Researcher: The target is the DWNN domain of the Arabidopsis thaliana E3 ubiquitin ligase PQT3-like.

Target sequence: IYYKFKSARDYDTIAMDGPFISVGILKDKIFETKHLGTGKDLDIVVSNAQTNEEYLDEAMLIPKNTSVLIRRVP

Starting antibody Fv: VH: EVQLVQSGAEVKKPGASVKVSCKASGYTFTSNWMHWVRQAPGQGLEWIGYIYPNNGDTTYARKFQGRVTMTADTSTSTVYMELSSLRSEDTAVYYCARPPGFGGAEFAYWGQGTLVTVSS VL: DVQVTQSPSSLSASVGDRVTITCRSSQSAYLYGKYQYLSWYLHKPGKAPQLLIYEASKRASGVPDRFSGSGSGTDFTLTISSLQPEDFATYYCQQLSSSSWTFGQGTKVEIK

Modelled complex:
């Protein structure tokens, strides 16, 4: 999975253990990698970089090699 | 409106190949998975595999590994499933199906089905 | 390989009956330890399958509330609270595990 915050220039990657990953697990990995897991309960919204549509159900599956955009929300 | 329109029925001999098409409309073709499912006469539903048209990545069920090839043509929004070395037990109705949204695990939209008959 | 078994294989019922179909899997439906990827479908001859339930208990859009799903882990149930004439069909459960979608063998619901 290729991800970036909307304001970032370049994509980072998340290693995957199969052909797809759930949105919820992807969010957990991003939180862990970027040290976002504070006591403030900040959340992120994941969207498809190609269509800009948001992945609102954390059970949704994202195939490997997908590019996503990340936005922080209160 | 999401629509999946499949190619017409086919009659084949054992040992031949068949290529079934599924033309998609009403959504962004490259951002969603396309699965294939079949049902032989008197049998249940059987998953064959999927293709992700964005990058052409495929995953096939173990039973079909080596005999099935899925491809996508983004210029026509069409997915193809080719099954080779046909046997009589491959006689079935073949469906394309896709998840809702951009990555659900459930099959919310289905093509009308394509009957493939393999007879000696 | 994951084994998904439905029970019963067939049943006869009358309009207005409560119908219960079970689905048992050899492997938990909890993919990644969080999400249950189990779905139920209705299938009539000559028509495409129709999604009824996803994520074990969520009704798909447009599905009447007489259809409900329950269960967790390896044991799941589809319930039709009051069978209608259009509900005579074959029902399939389907589980995603690892990278494989597995259907149960189906349950045929016939008019008595």
């Amino acid at each position: 999975i290729y991800y970036k915050f909307k304001s970032a220039r370049d994509y980072d990657t998340i290693a995957m253990d199969g052909p797809f990953i759930s949105v919820g697990i992807l969010k957990d990995k991003i939180f862990e990698t970027k040290h976002l897991g504070t006591g403030k309960d900040l959340d992120i919204v994941v969207s498809n970089a190609q269509t800009n549509e948001e992945y609102l159900d954390e059970a949704m599956l994202i195939p490997k090699n997908t590019s996503v955009l990340i936005r922080r929300v209160p | 409106e999401v629509q999946l329109v499949q190619s017409g029925a086919e009659v084949k001999k054992p040992g031949a190949s068949v290529k079934v098409s599924c033309k998609a409309s009403g959504y962004t073709f490259t951002s969603n998975w396309m699965h294939w499912v079949r049902q032989a006469p008197g049998q249940g539903l059987e998953w064959i595999g999927y293709i992700y048209p964005n990058n052409g990545d495929t995953t096939y069920a173990r039973k079909f590994q080596g005999r099935v090839t899925m491809t996508a043509d983004t210029s026509t929004s069409t997915v193809y499933m080719e099954l080779s070395s046909l046997r009589s037990e491959d006689t079935a109705v073949y469906y394309c199906a896709r998840p809702p949204g951009f990555g659900g695990a459930e099959f919310a939209y289905w093509g009308q089905g394509t009957l493939v008959t393999v007879s000696s | 390989d994951v084994q998904v078994t439905q029970s019963p294989s067939s049943l006869s019922a009358s309009v207005g009956d409560r119908v219960t179909i079970t689905c048992r899997s050899s492997q938990s439906a909890y993919l990644y330890g969080k999400y249950q990827y189990l779905s139920w479908y209705l299938h009539k001859p000559g028509k495409a399958p129709q999604l009824l339930i996803y994520e074990a208990s969520k009704r798909a859009s447009g599905v009447p509330d007489r259809f409900s799903g329950s269960g967790s882990g390896t044991d799941f149930t589809l319930t039709i609270s009051s069978l209608q004439p259009e509900d005579f069909a074959t029902y399939y459960c389907q589980q995603l595990s690892s990278s494989s979608w597995t259907f149960g063998q189906g349950t045929k619901v016939e008019i008595k």

Modeller: All the structures and binding effects we discuss are computed predictions, not measurements.

Researcher: Numbering each chain sequentially, with H: for heavy, L: for light and no prefix for the target, what does L:S99V in CDR-L3 do?

Modeller: Predicted affinity is essentially unchanged, so the starting design remains the running best. Valine rests against P19 just as serine does, and its greater hydrophobicity seems to add little there.

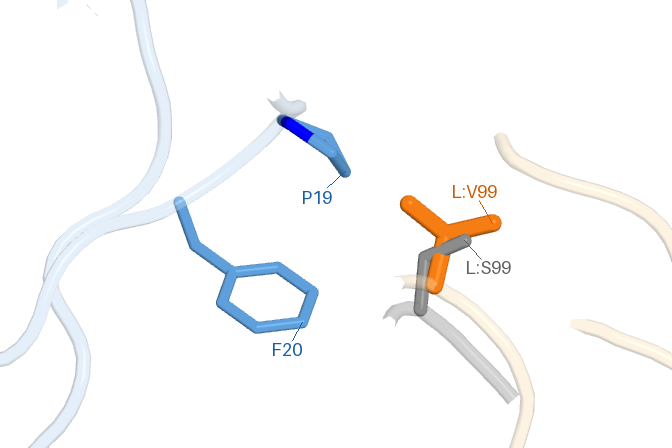
L:S99V beside P19 and F20, with the old side chain gray, the new one orange and target residues blue. Throughout, dashed lines are the polar contacts of just the one model drawn; only those that persist from model to model count as bonds in the text.

Researcher: What about H:N54Q in CDR-H2?

Modeller: It is expected to enhance affinity slightly and becomes the running best. Asparagine hydrogen-bonds to Q50. Glutamine keeps that bond, lies against Q50 and also bonds to N48, probably because the extra methylene extends the amide's reach. Nearby, H:D57 gains a salt bridge with K64.

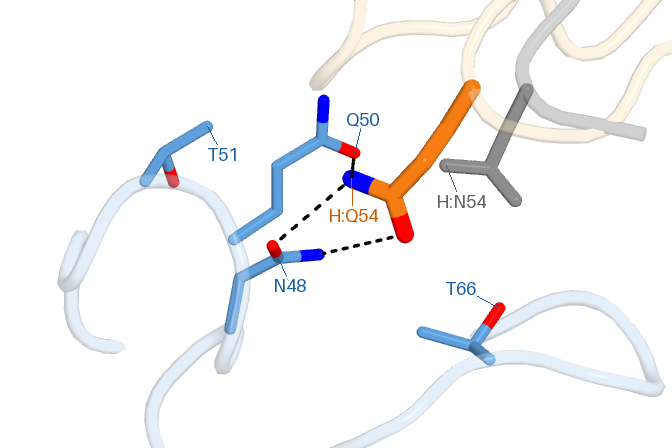
H:N54Q with target residues N48, Q50, T51 and T66.

Researcher: How does H:F102R in CDR-H3 fare?

Modeller: It is computed to be about neutral and is not kept. Both side chains lie along E53, E54 and Y55. Arginine adds a hydrogen bond to the E54 backbone but gives up phenylalanine's contact with M60, and the backbone bond between H:G103 and L61 disappears. The gains and losses may cancel.

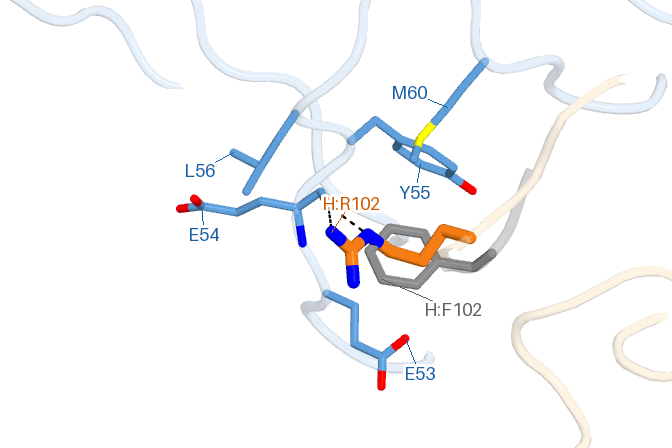
H:F102R with target residues E53, E54, Y55, L56 and M60.

Researcher: And H:T30Y in CDR-H1?

Modeller: Predicted affinity stays about level, and the running best stands. Threonine only grazes Q50 and T51, whereas tyrosine reaches E53, lying against it and forming a hydrogen bond. However, H:S31 loses its own bond to E53, and H:Q54 loses those to N48 and Q50, so this looks like an exchange of contacts.

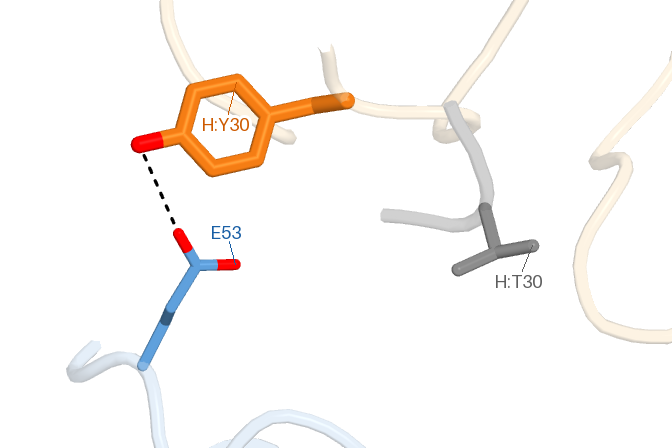
H:T30Y near target residue E53, with the old binder overlaid on the new pose.

Researcher: What happens with H:G103S in CDR-H3?

Modeller: This replacement is predicted to impair binding and is dropped. Glycine makes a backbone-to-backbone hydrogen bond with L61. Serine still bonds to the L61 backbone, but that main-chain pairing is gone, as are the contacts of H:F102 with M60 and H:D57 with K64. Such a close approach may leave little room for a side chain.

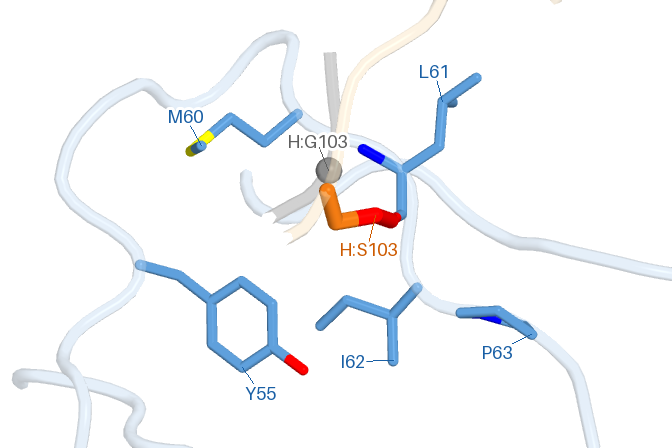
H:G103S with target residues Y55, M60, L61, I62 and P63.

Researcher: What about L:K34R/L:S97G, in CDR-L1 and CDR-L3?

Modeller: Predicted affinity increases, making this candidate the running best. Lysine at L:34 touches I25 and forms a salt bridge with D28, while arginine here pairs with E58. Serine at L:97 has no lasting target contact, and glycine just brushes F20. Elsewhere, L:L96 gains contact with L61 and H:T59 with P19, though L:L31 leaves F20 and H:Q54 loses its bond to Q50. Since the replacements arrive together, neither can take the credit alone.

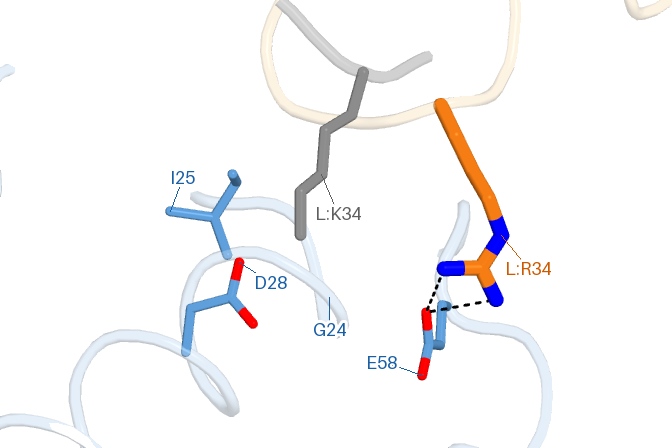
L:K34R with target residues G24, I25, D28 and E58.

Researcher: What does H:Y52W do in CDR-H2?

Modeller: It is expected to reduce affinity, so tyrosine stays. Either ring sits against P63, but tryptophan hydrogen-bonds to T66 instead of N48. H:W33 loses I62 and H:D57 loses its salt bridge with K64, despite new CDR-H1 contacts with T51 and E53. The larger ring may unsettle its neighbours.

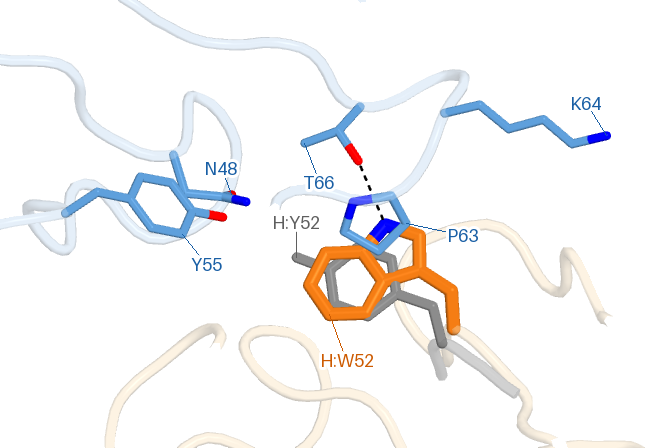
H:Y52W with target residues N48, Y55, P63, K64 and T66.

Researcher: And H:W33L in CDR-H1?

Modeller: This candidate is far less likely to bind, by the model, and is set aside. Tryptophan spans F20, L61, I62 and P63, while leucine reaches only F20. The broad indole appears to cover a hydrophobic patch that a smaller side chain cannot.

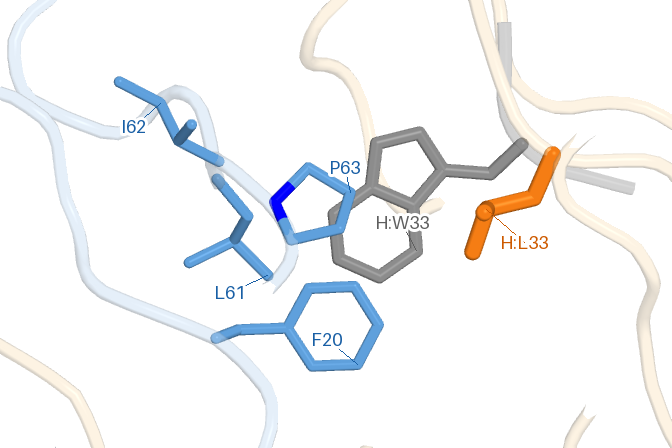
H:W33L with target residues F20, L61, I62 and P63.

Researcher: How about L:Y30K in CDR-L1?

Modeller: It is predicted to improve binding and joins the running best. Neither tyrosine nor lysine holds a stable contact with the target, so the contacts do not explain the gain.

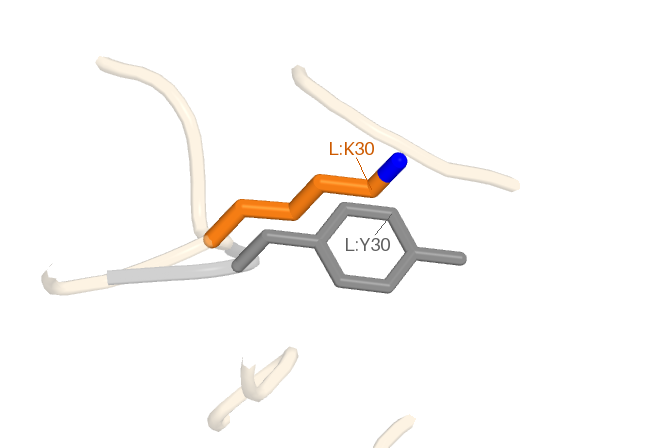
L:Y30K, with no target residue close enough to be drawn.

Researcher: What does H:W33I give?

Modeller: A large decrease in predicted affinity, so tryptophan is retained. Isoleucine, like leucine, keeps F20 but loses L61, I62 and P63. H:Y50 picks up contact with F20, apparently without making up the difference. Hydrophobicity alone seems insufficient at H:33.

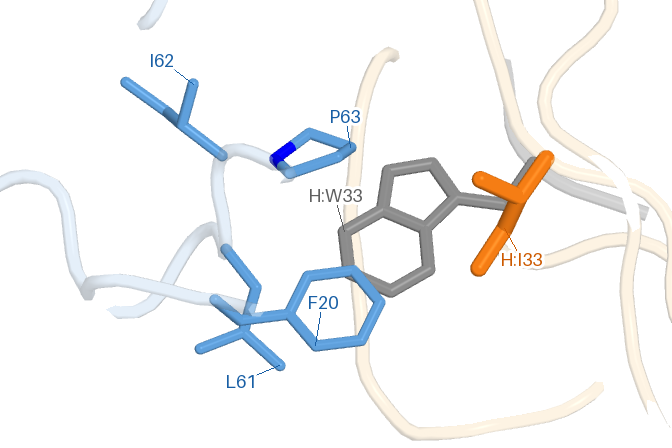
H:W33I with target residues F20, L61, I62 and P63.

Researcher: What about L:L96D in CDR-L3?

Modeller: It is computed to be strongly unfavorable and is discarded. Leucine nestles against F20 and L61. With aspartate, the binder cannot be placed reliably, so there are no new contacts to describe. A plausible cause is the cost of burying a charge against nonpolar side chains.

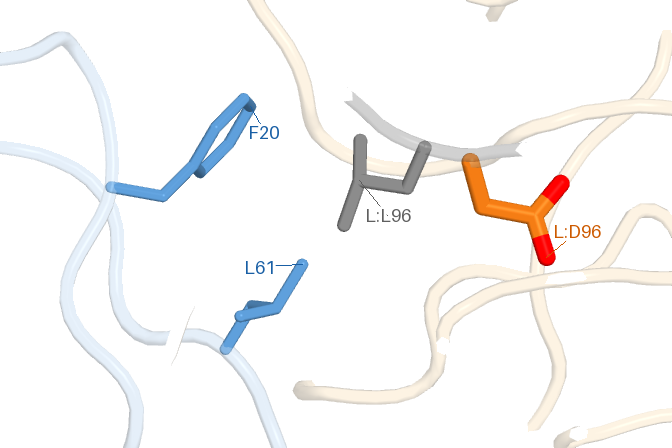
L:L96D with target residues F20 and L61.

Researcher: How does the pair H:W33L/L:R34G fare?

Modeller: Predicted affinity decreases sharply, and neither replacement is kept. Leucine again touches only F20. In the running best, L:R34 is now modelled against I25 with a salt bridge to D28, and glycine loses both. H:W33L is already strongly unfavorable alone, so the glycine's share is unclear.

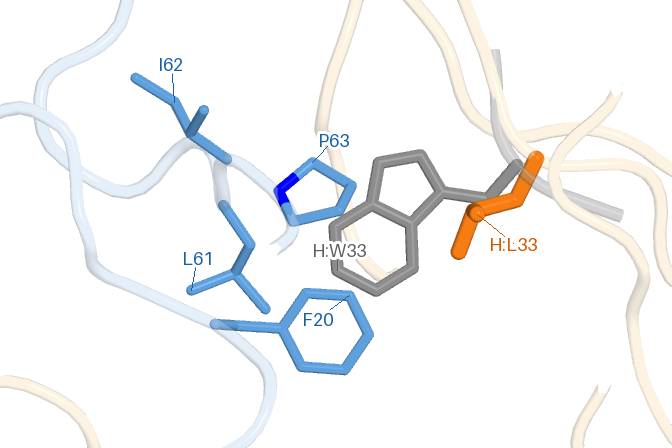
H:W33L, from the pair with L:R34G, beside target residues F20, L61, I62 and P63.

Researcher: And H:W33L/L:G97S, which restores the original serine at L:97?

Modeller: It is expected to reduce affinity greatly, leaving the running best as it is. Leucine loses L61, I62 and P63, and serine gives up glycine's faint touch on F20. The missing tryptophan could account for the result, which says little about L:97.

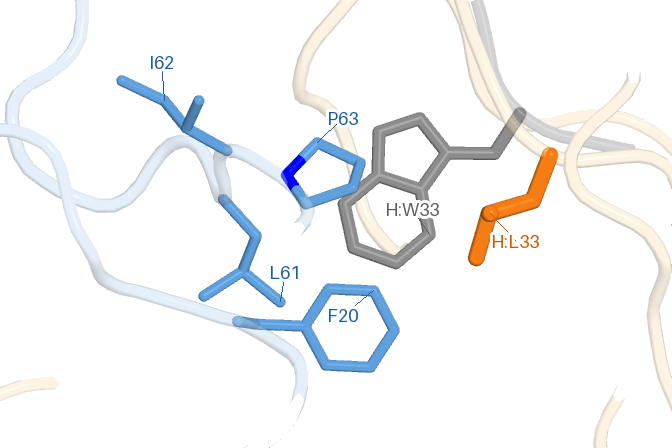
H:W33L, from the pair with L:G97S, beside target residues F20, L61, I62 and P63.

Researcher: What happens with L:R34L/L:S98I, in CDR-L1 and CDR-L3?

Modeller: By the model, this candidate is much less likely to bind, and it is not carried forward. Leucine loses arginine's contacts with I25 and D28. Serine at L:98 skims P19 and F20, and isoleucine extends that only to glancing contacts with D17 and G18. H:W33 also loses F20 and I62. The missing salt bridge may matter, but the two replacements cannot be separated.

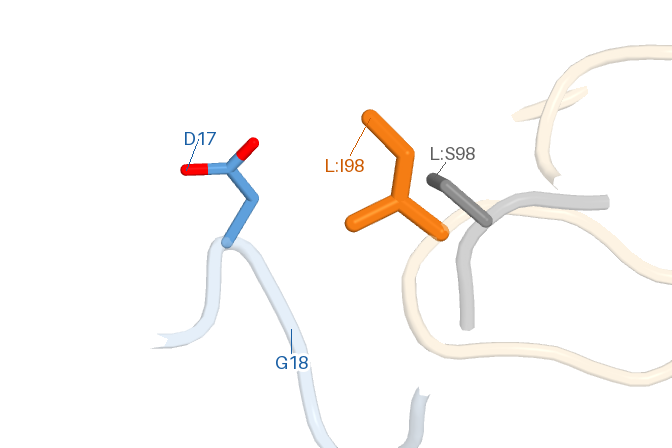
L:S98I with target residues D17 and G18.

Researcher: What about H:Q54S in CDR-H2?

Modeller: It is predicted to impair binding severely, so glutamine stays. Glutamine bonds to N48 and rests on Q50, whereas serine scarcely reaches Q50 and T51. H:Y52 also loses its bond to N48. With asparagine only slightly behind glutamine, the position appears to favor an amide long enough to engage this polar patch.

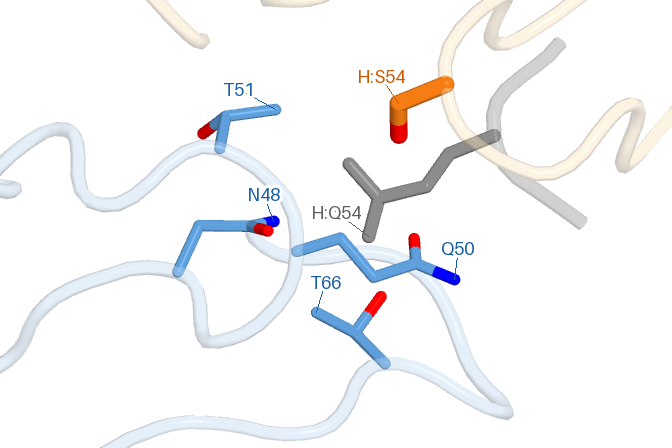
H:Q54S with target residues N48, Q50, T51 and T66.

Researcher: Which design is best overall?

Modeller: The one carrying H:N54Q/L:Y30K/L:K34R/L:S97G. Its predicted affinity is far higher than the starting design's, with moderate confidence in the modelled interface.

Final Fv: VH: EVQLVQSGAEVKKPGASVKVSCKASGYTFTSNWMHWVRQAPGQGLEWIGYIYPQNGDTTYARKFQGRVTMTADTSTSTVYMELSSLRSEDTAVYYCARPPGFGGAEFAYWGQGTLVTVSS VL: DVQVTQSPSSLSASVGDRVTITCRSSQSAKLYGRYQYLSWYLHKPGKAPQLLIYEASKRASGVPDRFSGSGSGTDFTLTISSLQPEDFATYYCQQLGSSSWTFGQGTKVEIK

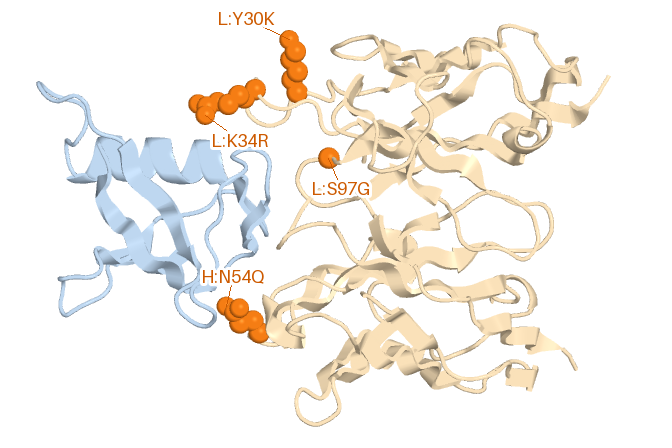
The whole final complex, with the target pale blue, the binder pale orange and side chains that differ from the start as orange spheres.

Researcher: What does this target want from a binder?

Modeller: The predictions favor covering the hydrophobic patch of F20, L61, I62 and P63, with a broad aromatic side chain at H:33 and a nonpolar one such as leucine at L:96. Beside that patch, they favor glycine at H:103 for backbone pairing with L61, and tyrosine at H:52 with glutamine at H:54 for hydrogen bonds to N48. A positive residue at L:34 seems to suit the acidic D28 and E58, although the gain with arginine is seen only alongside glycine at L:97. Lysine at L:30 is favored without an evident contact. L:Y32, L:Y35, L:Y37 and L:W101 also line the modelled interface, but no candidate tests them.

The replacements at L:99, H:102 and H:30 make little predicted difference. The predictions argue against smaller aliphatic residues at H:33, aspartate at L:96, tryptophan at H:52, and serine at H:54 or H:103.